The target was a carrier domain-containing protein from a bacterium, possibly one domain of a longer chain: MSVRLKVVSAMRQVASEQERQLSALDDEAVLANSGLDSLCFAIIVARLEDELGVDPFTASEEVYFPVTLSDFVSLYEHAVAA
The starting binder was a nanobody of 125 residues, the first parent sequence: QVQLVESGGGSVQAGGSLRLSCAASGQTSSINIMGWFRQAPGKEREGVAALFTLFLATYYADSVKGRFTVSLDNAKNTVYLQMNSLKPEDTALYYCAAEVDGRRLTLRQEVYDYWGQGTQVTVSA

Folding the sequences together gives this model.
């Protein structure tokens, strides 16, 4: 499963578990408007660390935090490739 | 605008713990990053910890890593700093700070838009 599919799958799983209505997830989707709150994203990041073995937010203080789904997927793609 | 009010400072013996609070009020919806800073007497103000609010992603100064934990209660617009295993060197005035539309976690004070008044922490030997 691609990194993108793993990220989207984690978002859908957590949205379901937290009883959140998830917006459409195209590449331009703004994460803050997704229907997921900060608790949801904390859980998603923890699960992606378990699944992918990376946490892109602790790699350096130079990391730009994501605004869109494309940004979020790219963080994990770059962290996995490193 | 945004107001930040720190609380929870006090005096404790080395090895003790304190929890600081920073309540944010006003136009808080665009605050992306919250930070904690400290200034000891005669020293430059230094960054302690920062948190990106959407992901609860954190960054810590090396001197506090493993001892301090930053957290967020979104419902109360309140950021916490849990300080464990306190040392006399942690004695300082602790400031809360906020960055509007920030995208990069940093301990550089120049990028923070809003600042609290500070709360004093004193750690005795």
């Amino acid at each position: 499963m691609s990194v993108r599919l793993k990220v989207v799958s984690a978002m859908r799983q957590v949205a379901s578990e937290q009883e959140r209505q998830l917006s459409a997830l195209d590449d331009e989707a703004v994460l803050a408007n997704s229907g997921l709150d900060s608790l949801c994203f904390a859980i998603i990041v923890a699960r992606l660390e378990d699944e992918l073995g990376v946490d892109p937010f602790t790699a350096s203080e130079e990391v730009y935090f994501p605004v869109t789904l494309s940004d979020f997927v790219s963080l994990y793609e770059h962290a996995v490739a490193a | 605008q945004v107001q930040l009010v720190e609380s929870g400072g006090g005096s404790v013996q080395a090895g003790g713990s304190l929890r600081l609070s920073c309540a944010a009020s006003g136009q808080t919806s665009s605050i992306n990053i919250m930070g904690w800073f400290r200034q000891a007497p005669g020293k430059e103000r230094e960054g302690v910890a920062a948190l990106f609010t959407l992901f609860l992603a954190t960054y810590y100064a090396d001197s506090v890593k493993g001892r301090f934990t930053v957290s967020l209660d979104n419902a109360k617009n309140t950021v916490y700093l849990q300080m464990n295993s306190l040392k006399p060197e942690d004695t300082a005035l602790y400031y809360c700070a906020a960055e509007v539309d920030g995208r990069r976690l940093t301990l550089r004070q120049e990028v923070y838009d809003y600042w609290g008044q500070g709360t004093q922490v004193t750690v005795s030997a």

Residues are numbered sequentially along each chain as shown, not by an antibody scheme. All structures and all gains, losses and ties in binding described here are computed estimates, not measurements, and whether any of these designs really binds is unknown.

The site on the target combined greasy and acidic surface. Helical residues S38, F41, A42 and F72 lay beside loop residues A32, F57 and P66, with F65 close by and the acidic pair E61 and E62 at the edge. In the starting model, the binder's CDR2 supplied most of the greasy contact: F52 met target F65, L54 met A32 and F41, F55 sat among F41, F57, P66 and F72, L56 met S38, and A57 met F57. Binder Y59 lay against target E61, and framework N74 hydrogen-bonded to S38. In CDR3, R103 paired backbone to backbone with target F65, while R104 formed a salt bridge with E62 and lay against Y64.

## Candidate 1: F52→M, T53→A

Both changes fell in CDR2. F52 packed against target F65, and T53 only grazed S38. It was this pair of changes whose consequences for binding were computed first: binding was predicted to improve, and both were carried forward. M52 reached target F57 and V63 as well as F65, while A53 made only a marginal contact with F65. A flexible, unbranched side chain may suit this mixed surface better than a rigid ring, though the two changes were not separated.

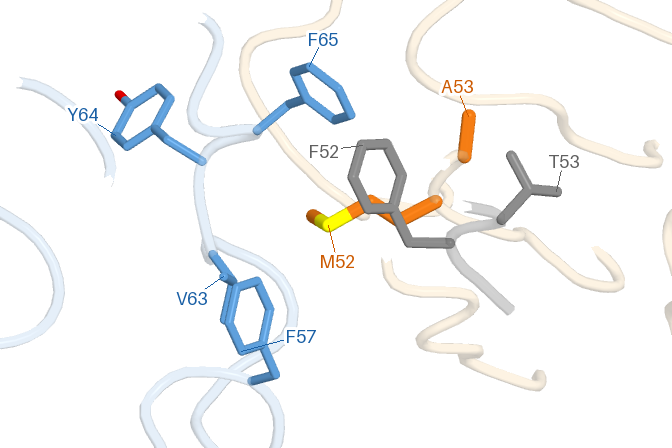
F52→M and T53→A in close-up, with the old side chains gray, the new ones orange and target residues F57, V63, Y64 and F65 blue. These views use one predicted model apiece and draw its polar contacts as dashes; the text goes by what most predictions agree on, which may be fewer bonds.

## Candidate 2: L105→Q

L105, in CDR3, paired backbone to backbone with target V63. Carrying L105→Q, the binder was predicted to attach less firmly, and the parent sequence stayed in place. Q105 hydrogen-bonded to target Y64 and lay against E62 and Y64, but the backbone pairing with V63 was gone, as was R104's packing on E62. The new polar contact probably did not repay those losses.

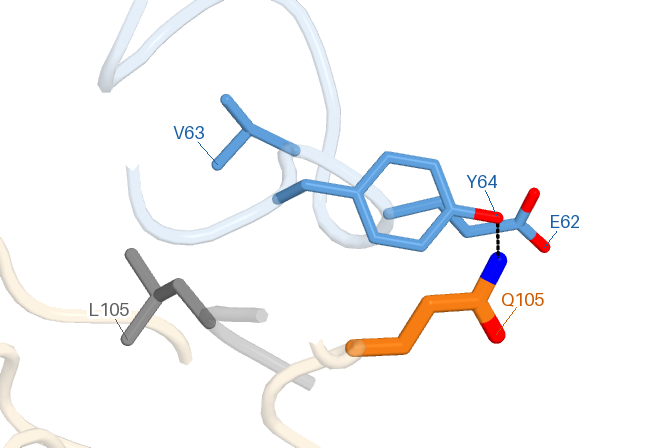
L105→Q beside target residues E62, V63 and Y64, with the old binder laid onto the new pose.

## Candidate 3: N32→I, F55→E

N32, in CDR1, lay against target F65. F55, in CDR2, was surrounded by target L31, F41, F57, F65, P66 and F72. The double variant's affinity for the target was estimated to be lower than that of the parent sequence, which was kept. I32 still met F65, whereas E55 turned to S38, with a hydrogen bond, and left the greasy cluster. A charged side chain is a poor substitute for an aromatic ring there, which probably accounts for much of the loss.

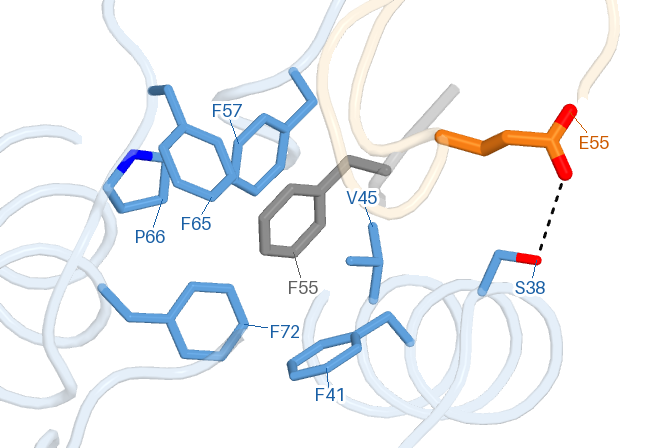
F55→E among target residues S38, F41, V45, F57, F65, P66 and F72.

## Candidate 4: L54→N, A57→K, L105→I

L54 packed on target L31 and F41 and made a backbone hydrogen bond to S38. A57 met F57, and L105 held its backbone pairing with V63. The bottom line on this triple change was much poorer predicted binding, and the parent sequence was retained. The model gave no trustworthy placement for the variant, so its contacts cannot explain the result. Putting polar N54 and charged K57 against greasy surface is a plausible cause, but no single change can be blamed.

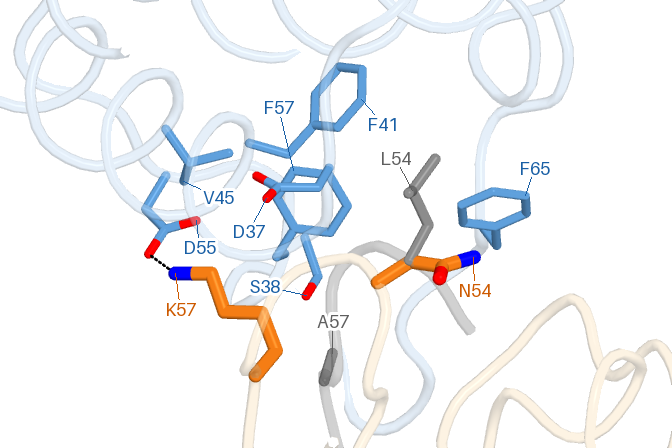
L54→N and A57→K near target residues D37, S38, F41, V45, D55, F57 and F65.

## Candidate 5: L56→N, R103→Y, R108→K

L56 packed on target S38, R103 paired through its backbone with F65, and R108 came only marginally near E62. Given these three changes, the model expected strongly diminished binding, and the parent sequence stood. Again the predicted pose was too uncertain to read contacts from. Losing a greasy side chain at 56 may have contributed, but the changes were not tested apart.

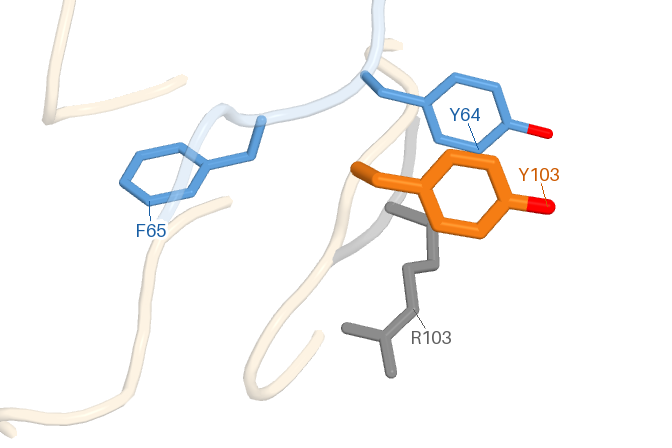
R103→Y near target residues Y64 and F65, with the variant laid onto the earlier design's pose.

## Candidate 6: V111→E

V111, late in CDR3, had no lasting contact with the target. The status of V111→E was a predicted affinity improved over the parent sequence, so the change was carried forward. E111 did not touch the target either. Elsewhere, binder R103 gained packing against target F65 and V67. The contacts do not show how E111 brought this about, so any benefit would have to be indirect.

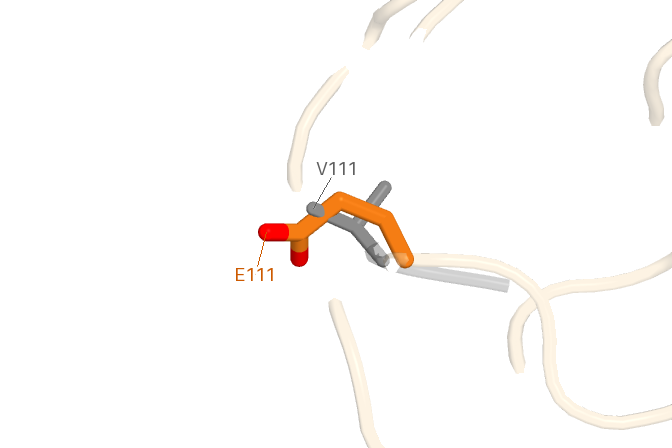
V111→E in close-up, with no target residue near enough to be drawn.

## Candidate 7: L105→Q

This change was now placed on the parent sequence containing E111. L105 paired with target V63 through the backbone and also packed on it. It was L105→Q alone whose consequences were computed here: binding was predicted to worsen, and the parent sequence was unchanged. Q105 again hydrogen-bonded to target Y64 and lost the pairing with V63, while L54 lost its backbone hydrogen bond to S38. As before, the side chain's polar contact seemingly failed to make up for the lost pairing.

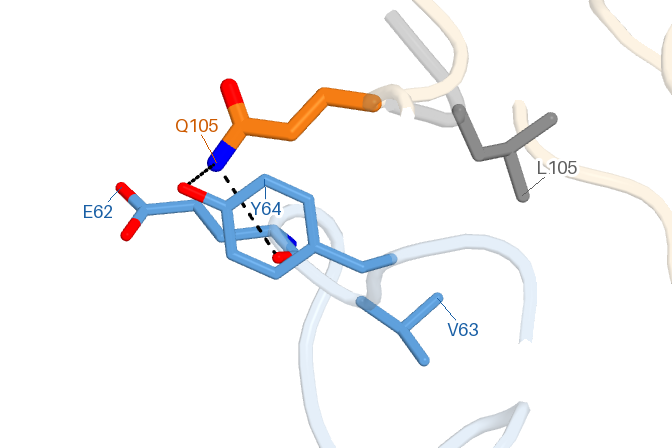
L105→Q beside target residues E62, V63 and Y64.

## Candidate 8: R104→K, L105→Q

R104 formed a salt bridge with target E62 and lay against Y64; L105 again held V63. Carrying both changes, the binder was predicted to attach with about equal firmness, and the parent sequence was kept. K104 gave up the salt bridge but paired backbone to backbone with target F65, and Q105 hydrogen-bonded to the backbone of E62. With R104→K alongside, L105→Q no longer carried its predicted penalty, perhaps because one backbone pairing replaced another.

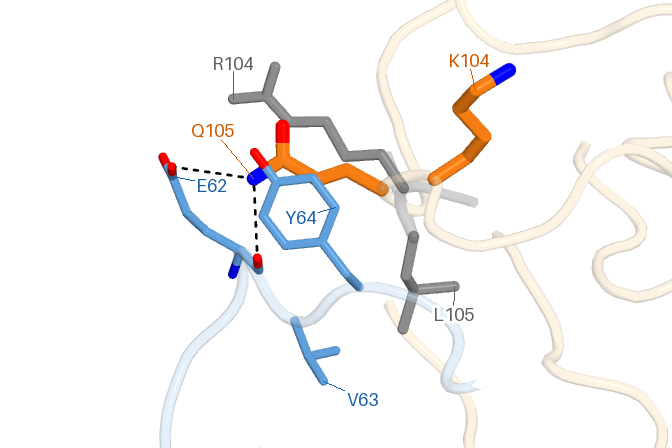
R104→K and L105→Q with target residues E62, V63 and Y64.

## Candidate 9: E99→Q, R104→K, L105→Q

E99, early in CDR3, had no lasting target contact; R104 and L105 had the roles just described. The triple variant's affinity was estimated to be higher than that of the parent sequence, and all three changes were carried forward. K104 kept the salt bridge with target E62, and Q105 kept the backbone pairing with V63. Since candidate 8 lacked only E99→Q, that change appears to help in this setting. Q99 touched nothing on the target, so its effect, perhaps from removing a negative charge, would be indirect.

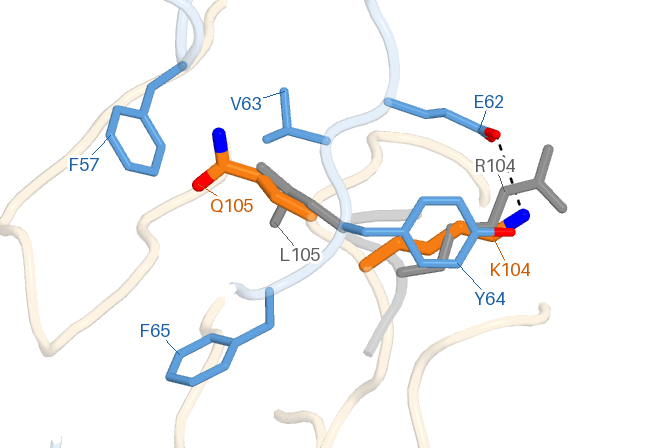
R104→K and L105→Q with target residues F57, E62, V63, Y64 and F65.

## Candidate 10: L56→F

L56 packed on target S38 and A42. The bottom line on L56→F was far poorer predicted binding, and the parent sequence was retained. F56 still met S38 but lost A42, while M52 picked up V63. The larger, rigid ring probably fits this spot less well than leucine.

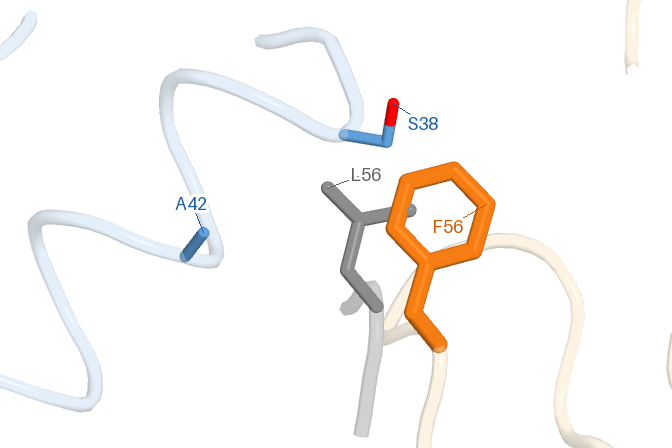
L56→F beside target residues S38 and A42.

## Candidate 11: T106→R

T106, in CDR3, hydrogen-bonded to target E62 and packed against it. Given T106→R, the model expected much weaker binding, and the parent sequence stayed. R106 lay against V63 instead, without forming a salt bridge to E62. Contacts from M52 to P66 and Y59 to E61 disappeared, as did R103's backbone pairing with F65. Arginine's bulk was probably too great for a place that held a small polar residue.

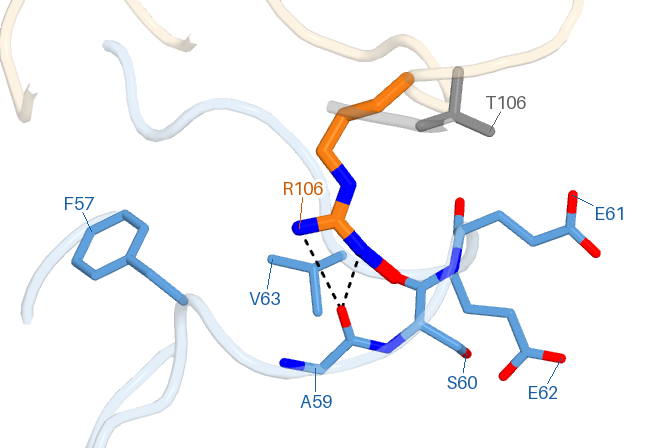
T106→R near target residues F57, A59, S60, E61, E62 and V63.

## Candidate 12: L54→I, K104→R, T106→V

L54 packed on target L31, A32, F41 and F65; K104 held E62 by a salt bridge; T106 hydrogen-bonded to E62. The status of this triple change was a predicted affinity greatly diminished versus the parent sequence, which was kept. No dependable pose was obtained, so the contacts offer no explanation. Valine cannot make threonine's side-chain hydrogen bond, one possible factor among three untested separately.

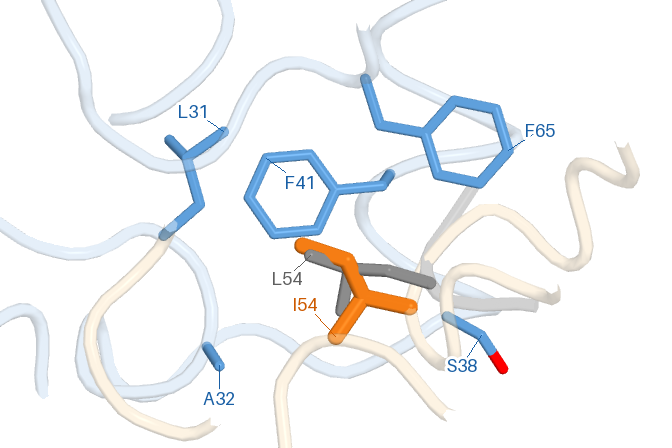
L54→I near target residues L31, A32, S38, F41 and F65.

## Candidate 13: A53→T, L56→I, L107→F

A53 made slight contact with target S38, L56 packed on S38 and A42, and L107 had no steady contact. It was these three changes together whose consequences were computed: binding was predicted to worsen greatly, and the parent sequence held. I56 lost A42, and F107 only skimmed E61. K104 lost its salt bridge with E62, and R103 its backbone pairing with F65. The lost charge pairing may matter most, but the contacts do not show which change caused it.

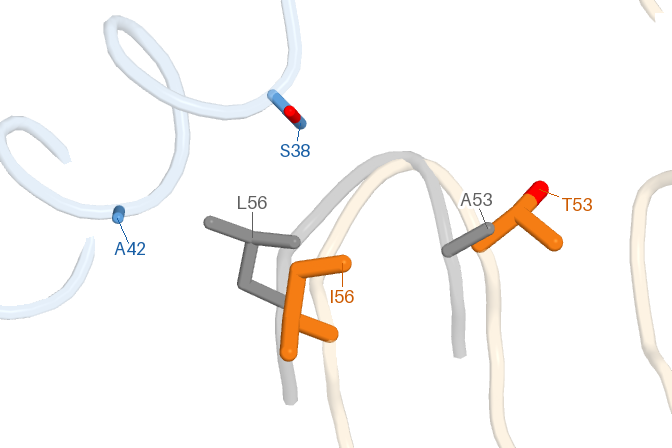
A53→T and L56→I beside target residues S38 and A42.

## Candidate 14: A57→G

A57 packed its small side chain on target F57. Carrying A57→G, the binder was predicted to attach far less firmly, and the parent sequence remained. G57 had no lasting contact, and R108 lost a salt bridge with target E62. Removing even a methyl group apparently cost useful greasy contact.

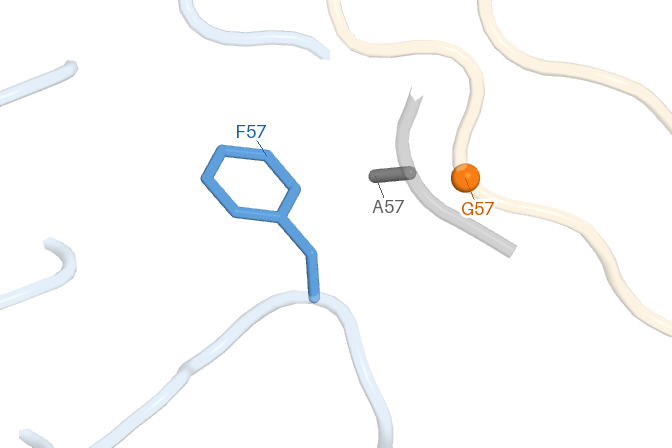
A57→G beside target residue F57.

## Candidate 15: M52→F, A53→T, Q109→P

M52 packed on target F57, F65 and P66. A53 touched S38 only lightly, and Q109 had no steady contact. The variant's affinity was estimated to be far lower than that of the parent sequence, which was kept. F52 met F57, V63 and F65 but not P66, and binder I33 lost F65. These modest shifts do not explain so large a loss. Proline's restriction of the backbone at 109 is a possible cause, though not an isolated one.

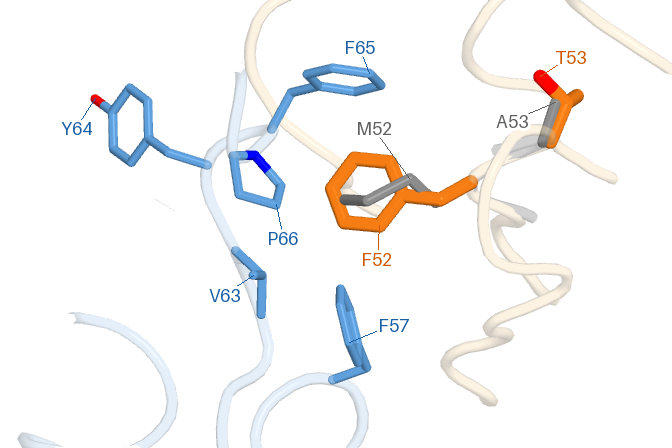
M52→F and A53→T near target residues F57, V63, Y64, F65 and P66.

## Candidate 16: Q105→E, R108→K

Q105 paired backbone to backbone with target V63, and R108 formed a salt bridge with E62. The bottom line on this pair was much poorer predicted binding, and the parent sequence stood. E105 lost the pairing and sat close to E62, while K108 made no steady contact. Repulsion between two negative charges likely contributed, alongside the lost salt bridge.

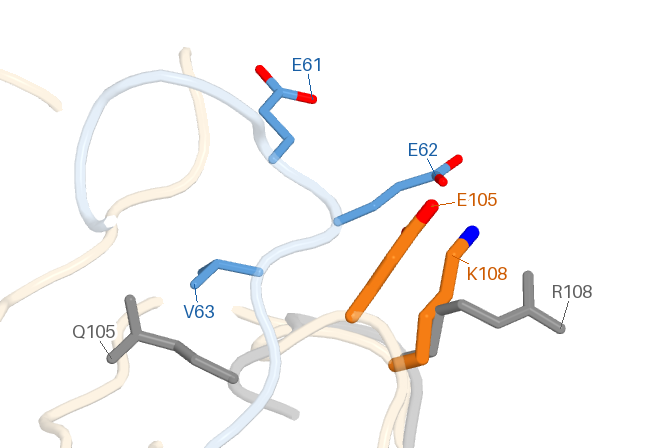
Q105→E and R108→K near target residues E61, E62 and V63, with the old binder laid onto the new pose.

## Candidate 17: L54→Y, L56→I, Y59→G

L54 packed on target L31, A32, F41 and F65; L56 on S38 and A42; Y59 on E61. Given these changes, the model expected severely diminished binding, and the parent sequence was retained. Y54 met only S38 and F65, I56 kept A42 but not S38, and G59 touched nothing. Lost side-chain contact across CDR2 is the likely reason, with no way to divide the blame.

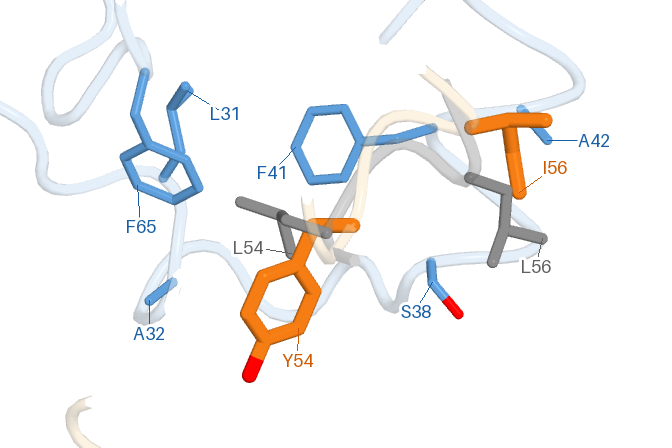
L54→Y and L56→I near target residues L31, A32, S38, F41, A42 and F65.

## Candidate 18: F55→I, K104→I

F55 packed on target L31, F41, F57, F65, P66 and F72, while K104 held E62 by a salt bridge. The status of this pair was a predicted affinity far below that of the parent sequence, which was kept. I55 retained only F57. I104 still lay against E62 and Y64 but, being uncharged, could not form the salt bridge. Both losses probably counted.

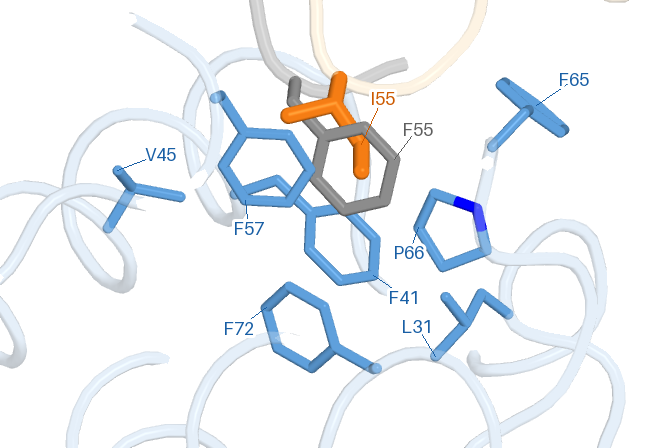
F55→I among target residues L31, F41, V45, F57, F65, P66 and F72.

## Best sequence and what the site favors

The best design overall was candidate 9, which joined its own three changes to F52→M, T53→A and V111→E. Its predicted binding was far stronger than the starting binder's, and its modelled interface was confident: QVQLVESGGGSVQAGGSLRLSCAASGQTSSINIMGWFRQAPGKEREGVAALMALFLATYYADSVKGRFTVSLDNAKNTVYLQMNSLKPEDTALYYCAAQVDGRKQTLRQEEYDYWGQGTQVTVSA

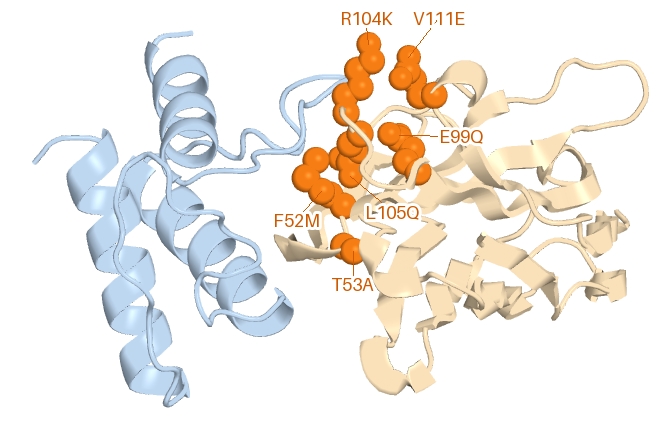
The whole final complex, with the target pale blue, the binder pale orange and the side chains that differ from the start shown as orange spheres.

The predictions favor a greasy CDR2 that fits closely. F55 is its center, filling the cluster formed by target L31, F41, F57, F65, P66 and F72; glutamate and isoleucine there both came with losses, each alongside another change. Leucine is favored at 56, where phenylalanine alone was far worse, and at 54, where asparagine, isoleucine and tyrosine failed only in combinations. Position 57 favors alanine over glycine. Methionine at 52 did well together with A53.

CDR3 should answer the target's acidic edge. The predictions favor a small polar threonine at 106 and positive charge at 104 and 108, facing E62. Lysine did not stand in well for R108, although it was tried only alongside other changes. Glutamine at 105 paid off only with K104 and Q99, in a model that kept the backbone pairing with V63. Glutamate at 105, beside E62, is best avoided.

Finally, E99→Q and V111→E were predicted to help without touching the target, so residues outside the contact surface also deserve testing, preferably one at a time.